Designing a nanobody against a Streptomyces serine protease inhibitor

The target, a serine protease inhibitor from Streptomyces: MTTLEETMDEKSEWPELTGTSAEEAREHIRAEFPEIAVHVVPEGSMVTMDFNERRVRLFVKDGRVARPPRRG

The starting nanobody, numbered sequentially along its chain: EVQLVESGGGLVQAGGSLRLSCAASGSIVSDSITGWYRQAPGKQRVVVASILPSGSIKYSNSVKGRFTISRDNAKNTVYLQMNSLKPEDTAVYYCWLIDEFGELYWGQGTQVTVSS

A model of the two together, with the target as the first chain:
């Protein structure tokens, strides 16, 4: 067992994607974690308070990611 | 129907090299996000390398500098060149593909075993 594989499963935020297009951000996240569900949500929308480690919501304004994407 | 067929696995001594191939049908590799993940017994699968339609490439830190992902669009095939292999690289390697509609596919896998 290697700790590196467990470390890769722990990535939960993508601050580098803030300001990118929604499509670019979706592709980036899926290239790193193919099984993550990526949901595009208008910035300011109300969302559920649940946590889902296999979901990333992209909060988008004017076609661009407005906040650092994160699992949840 | 998208089908992915991996080949090229085997037994190799530490420090050795292997080249994995993934022949795809039913989807176009150059229009897809493609990559490789591996799964050791009892472990979660982890992505080791991926290539975007644009040609941008990503590697996990554990394989960066040792593995090279590439594709041959004319043959609709994705490759993983694995150099400087270590026992911790032992796993079943699967190629995977996400088509232009966001659907994920993967193959049956090919075993790579690296002996010390």
């Amino acid at each position: 067992m290697t700790t590196l594989e467990e470390t890769m499963d722990e990535k939960s935020e993508w601050p580098e994607l803030t300001g990118t297009s929604a499509e670019e951000a979706r592709e980036h996240i899926r290239a790193e974690f193919p099984e993550i569900a990526v949901h595009v949500v208008p910035e300011g929308s109300m969302v559920t308070m649940d946590f889902n480690e296999r979901r990333v919501r992209l909060f988008v304004k004017d076609g661009r990611v407005a906040r650092p994407p994160r699992r949840g | 129907e998208v089908q992915l067929v991996e080949s090229g696995g085997g037994l190799v001594q530490a420090g050795g090299s292997l080249r994995l191939s993934c022949a795809a049908s039913g989807s176009i590799v150059s229009d897809s996000i493609t990559g490789w993940y591996r799964q050791a017994p009892g472990k979660q699968r982890v992505v080791v390398a991926s290539i975007l339609p644009s040609g941008s490439i990503k590697y996990s830190n554990s394989v960066k500098g040792r593995f090279t992902i590439s594709r041959d669009n004319a043959k609709n095939t994705v490759y993983l060149q694995m150099n400087s292999l270590k026992p911790e690289d032992t796993a079943v390697y699967y190629c995977w593909l996400i088509d232009e509609f966001g659907e994920l596919y993967w193959g049956q896998g090919t075993q790579v075993t690296v002996s010390s």

Every structure and binding effect described here is predicted by computation, not measured.

Round 1. How does the starting nanobody respond to T34V/G102H?

Result: The calculation favors the pair, which becomes the current lead. In CDR3, H102 keeps glycine's backbone hydrogen bond to target R30 and adds a side chain resting against target R26. That added contact may explain the gain, but the CDR1 swap could contribute indirectly, although neither T34 nor V34 steadily touches the target.

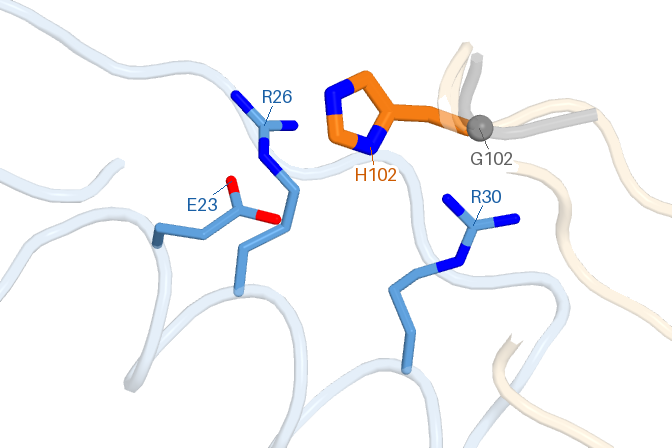
G102H near target E23, R26 and R30, with the old side chain gray, the new one orange and target residues blue. Dashes in these pictures mark polar contacts in a single prediction; the text counts only contacts that most of the models share.

Round 2. What does P53H/K58N do in CDR2?

Result: It is disfavored. H53 gains a hydrogen bond to target E27, which proline only grazed. However, K58 formed a salt bridge with target E32, hydrogen-bonded to H28 and lay against A31, whereas the short, neutral asparagine merely brushes A31. Binder I33 also loses contact with A31. These losses probably outweigh the new bond.

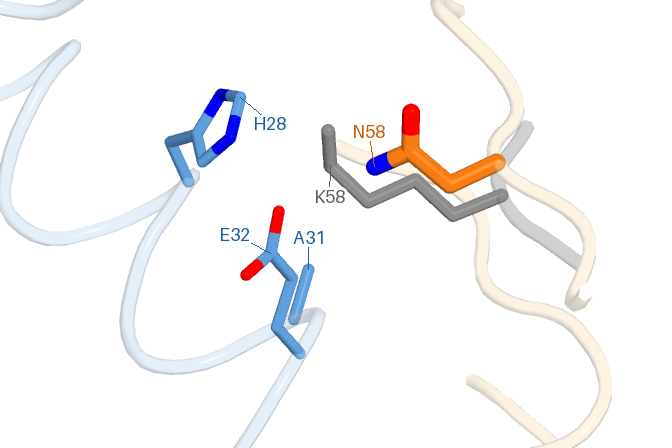
K58N with target H28, A31 and E32.

Round 3. How does S50G/L52V fare in the same loop?

Result: The calculation disfavors it. Glycine lacks the hydroxyl with which S50 bonds to the backbone of target A31, and V52 reaches target E27 but no longer A31. Binder K58 also slips off A31, though I33 gains contact with target R30. Uncovering A31 is the likely cost.

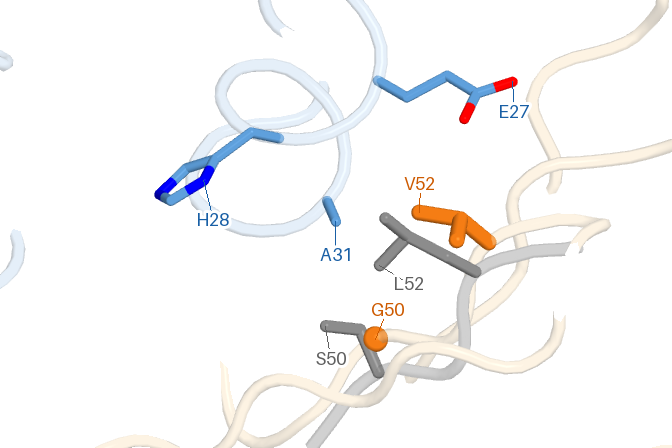
S50G/L52V with target E27, H28 and A31.

Round 4. What follows from P53S/S56I?

Result: Strongly favored, this variant becomes the current lead. Unlike proline, serine has a backbone NH and a hydroxyl, and S53 hydrogen-bonds to target E27 through both backbone and side chain. I56 lies against target H28, where S56 had no lasting contact, and binder L52 now meets H28 too. Both swaps plausibly tighten the fit along the target helix.

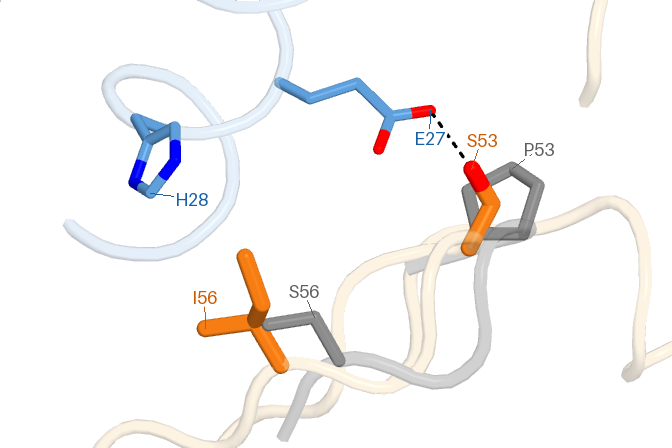
P53S/S56I with target E27 and H28.

Round 5. How does the calculation treat S50M/L104N?

Result: It is heavily disfavored, and no reliable binding arrangement emerges. In the current lead, S50 sits close against target A31, while CDR3's L104 covers target P34 and E35. Methionine may crowd the first site, and polar asparagine may suit the proline ring poorly.

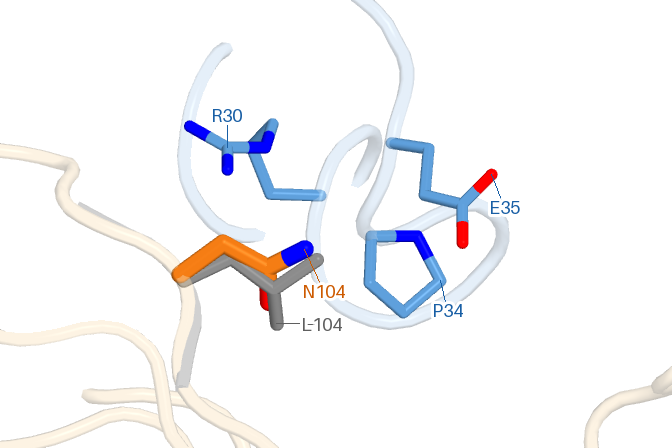
L104N laid onto the earlier design's pose, with target R30, P34 and E35.

Round 6. What happens with L52S/S53P?

Result: The calculation disfavors this by a wide margin. S52 hydrogen-bonds to target E27 but gives up leucine's contacts with H28 and A31. The restored proline touches E27 without serine's hydrogen bonds, and binder K58 loses target A31. One new polar contact seems a poor exchange for all this.

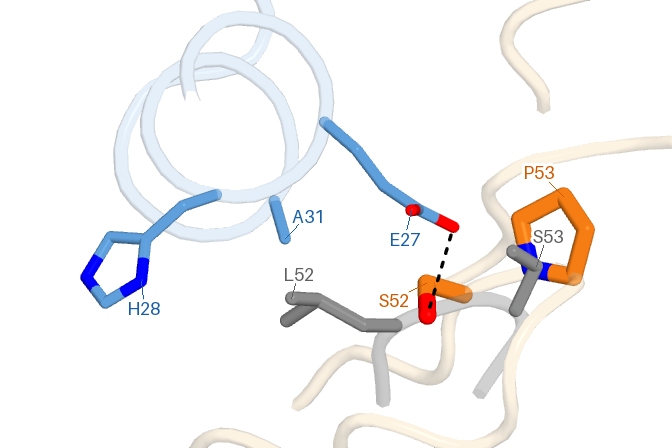
L52S/S53P with target E27, H28 and A31.

Round 7. Where does I33V/S53Y/W96F leave the design?

Result: It is strongly disfavored, with no dependable model of the complex. In the current lead, I33 contacts target E27 and A31, S53 bonds to E27, and W96 in CDR3 spans target A31 and P34. Tyrosine may be too bulky at 53, or phenylalanine too small at 96.

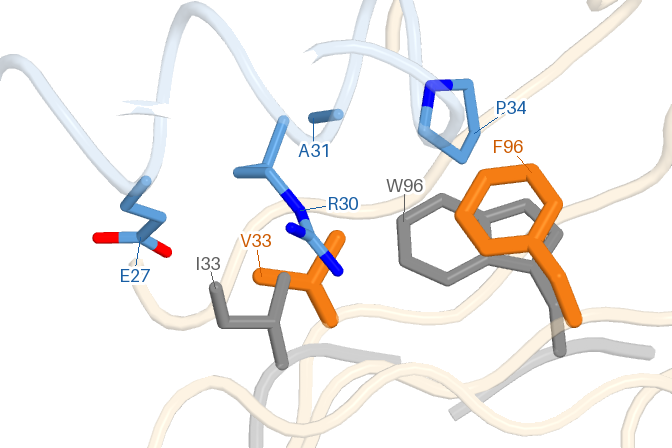
I33V and W96F with target E27, R30, A31 and P34.

Round 8. What is the effect of I56V/I98L?

Result: Both swaps are conservative, yet the pair is sharply disfavored and its placement is uncertain. I56 rested on target H28, and I98 on target R30 and P34. Length or branching may matter here, but the contacts do not explain so large a drop.

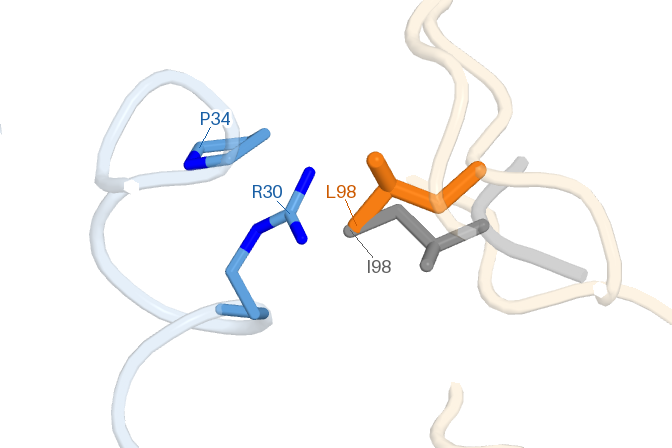
I98L with target R30 and P34.

Round 9. How does S50T/H102D compare with the current lead?

Result: The calculation strongly disfavors it and cannot settle on a binding mode. Threonine keeps a hydroxyl, but its extra methyl may crowd target A31. Aspartate might seem suited to target R26 and R30, yet it is shorter than histidine and adds negative charge to an interface already rich in target glutamates.

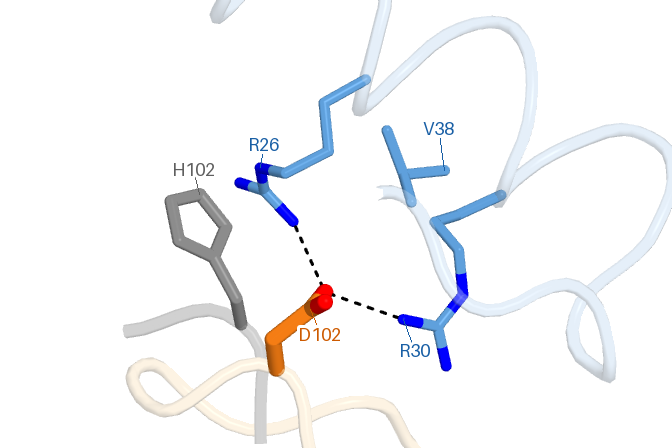
H102D with target R26, R30 and V38.

Round 10. What comes of I33H/K58Q?

Result: This pair is heavily disfavored, leaving no trustworthy complex. Histidine puts a polar ring where isoleucine met target E27 and A31. Glutamine, like asparagine earlier, lacks the charge for K58's salt bridge with target E32. Either change could be responsible.

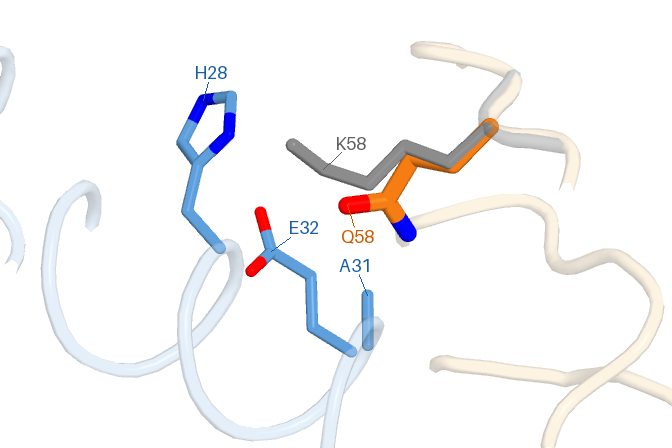
K58Q laid onto the earlier design's pose, with target H28, A31 and E32.

Round 11. How is S50N/L52G judged?

Result: Strongly disfavored, the variant cannot be placed with confidence. Glycine removes the side chain that covered target E27, H28 and A31, and asparagine may not reproduce serine's bond to the A31 backbone.

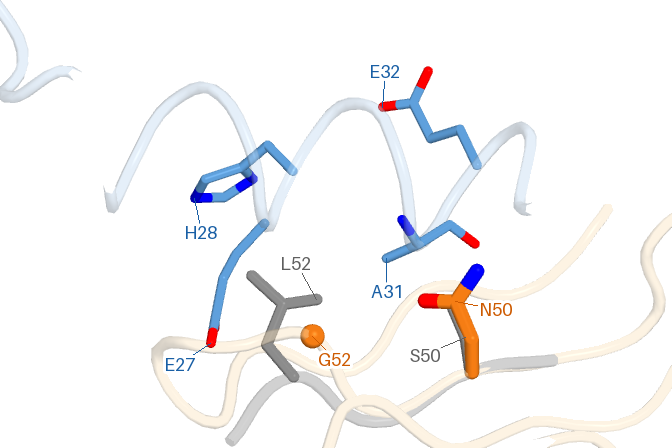
S50N/L52G laid onto the earlier design's pose, with target E27, H28, A31 and E32.

Round 12. What does the calculation make of I33K/S50V/W96Y?

Result: It disfavors the combination severely and finds no reliable fit. All three binder positions contact target A31 in the current lead. Lysine brings a charge to that small nonpolar side chain, valine drops the hydroxyl, and tyrosine offers less surface than tryptophan, so several causes are plausible.

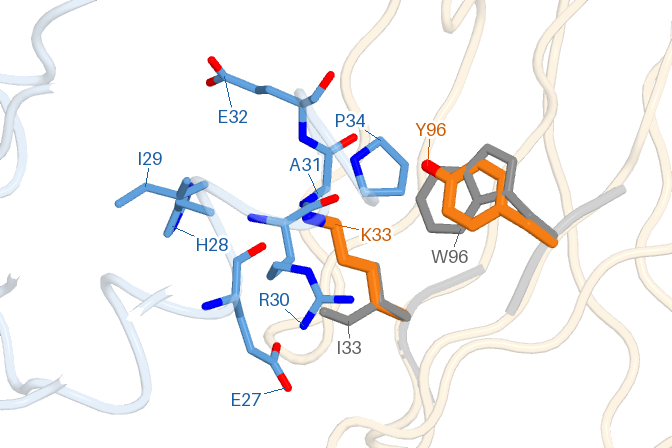
I33K and W96Y laid onto the earlier design's pose, with target residues including E27, A31 and P34.

Round 13. Does I33V/H102Q change the prediction?

Result: It is neither favored nor disfavored, and the current lead stays. V33 preserves the contacts with target E27 and A31, while Q102 keeps histidine's contact with target R26 and the backbone bond to R30. Valine's tolerance here suggests that the loss in round 7 came from S53Y, W96F or both.

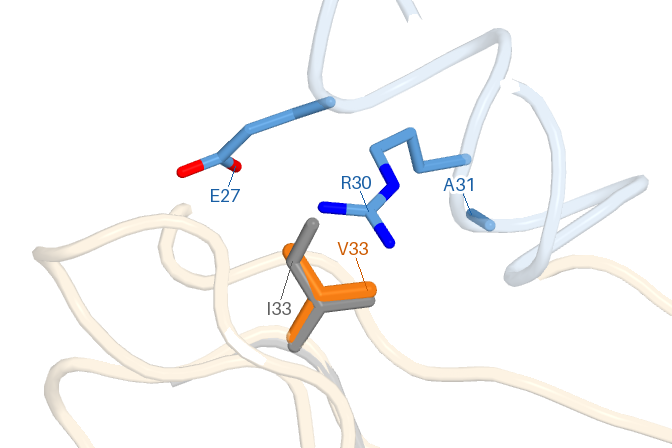
I33V with target E27, R30 and A31.

Round 14. What about I33F/L104W?

Result: The pair is greatly disfavored, and the docking is unreliable. Aromatic rings replace the aliphatic side chains beside target E27 and A31 (position 33) and target P34 and E35 (position 104). One or both may be too large.

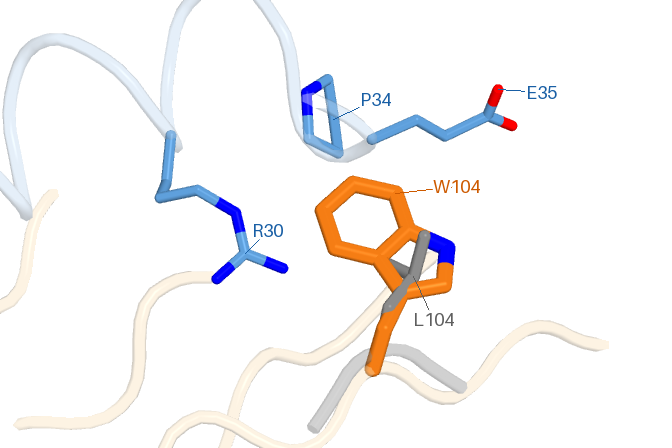
L104W laid onto the earlier design's pose, with target R30, P34 and E35.

Round 15. How does I33V/I57T/F101G perform?

Result: Favored by the calculation, it becomes the current lead. V33 again keeps target E27 and A31, and binder positions 57 and 101 make no steady target contact before or after. The nanobody shifts, and its H102 gains a hydrogen bond to target E23. Since I33V brought no gain alongside H102Q, the other swaps may help indirectly, perhaps by letting the loops settle differently.

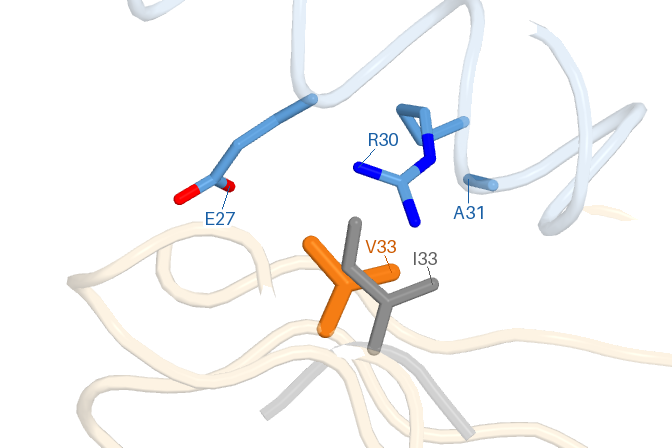
I33V with target E27, R30 and A31.

Round 16. What does V33E/L52F/K58P bring?

Result: The calculation strongly disfavors it and yields no credible binding geometry. E33 would place a negative charge near target E27, F52 adds bulk where leucine fitted against the helix, and P58 cannot form lysine's bonds to target H28 and E32.

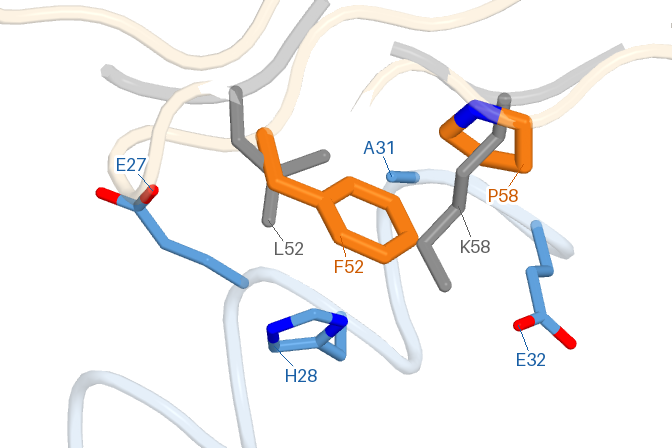
L52F and K58P laid onto the earlier design's pose, with target E27, H28, A31 and E32.

The best design overall comes from round 15 and carries I33V/T34V/P53S/S56I/I57T/F101G/G102H. It is strongly favored over the start, and its interface is predicted with confidence.

Its sequence: EVQLVESGGGLVQAGGSLRLSCAASGSIVSDSVVGWYRQAPGKQRVVVASILSSGITKYSNSVKGRFTISRDNAKNTVYLQMNSLKPEDTAVYYCWLIDEGHELYWGQGTQVTVSS

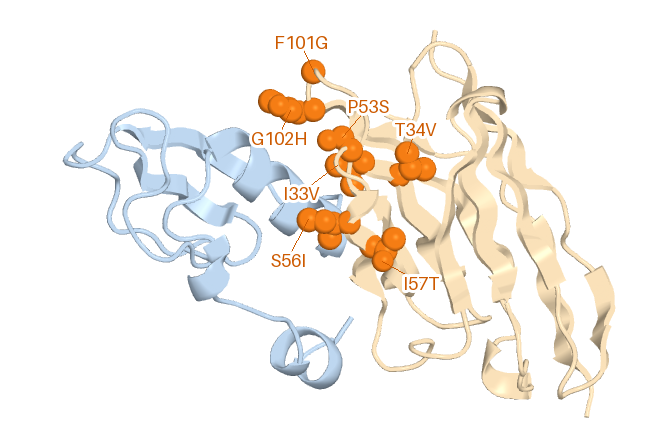
The whole final complex, with the target pale blue, the binder pale orange and side chains that differ from the start as orange spheres.

The predictions favor a binder that closely covers the target's helix around E27, H28 and A31 and the loop at P34. Because swaps always came in groups, each positional preference is an inference. Around target A31, the favored binder has valine or isoleucine at 33, a small serine at 50, leucine at 52 and tryptophan at 96. S53 supplies hydrogen bonds to target E27, I56 gives nonpolar cover to H28, and K58 offers the reach and charge for E32.

In CDR3, I98 and L104 lie against target P34. Histidine or glutamine at 102 suits target R26, and histidine also bonds to E23 in the best design. The framework contributes contacts that no swap tested: Y37 and V47 meet target P34, Y37 and R45 bond to target E35, and Q44 bonds to target E6.

The calculations argue against replacing S50, removing the charge at 58, putting charged or aromatic residues at 33, placing aspartate at 102, and reshaping the nonpolar side chains at 52, 56, 96, 98 and 104. Every variant containing such a change was disfavored.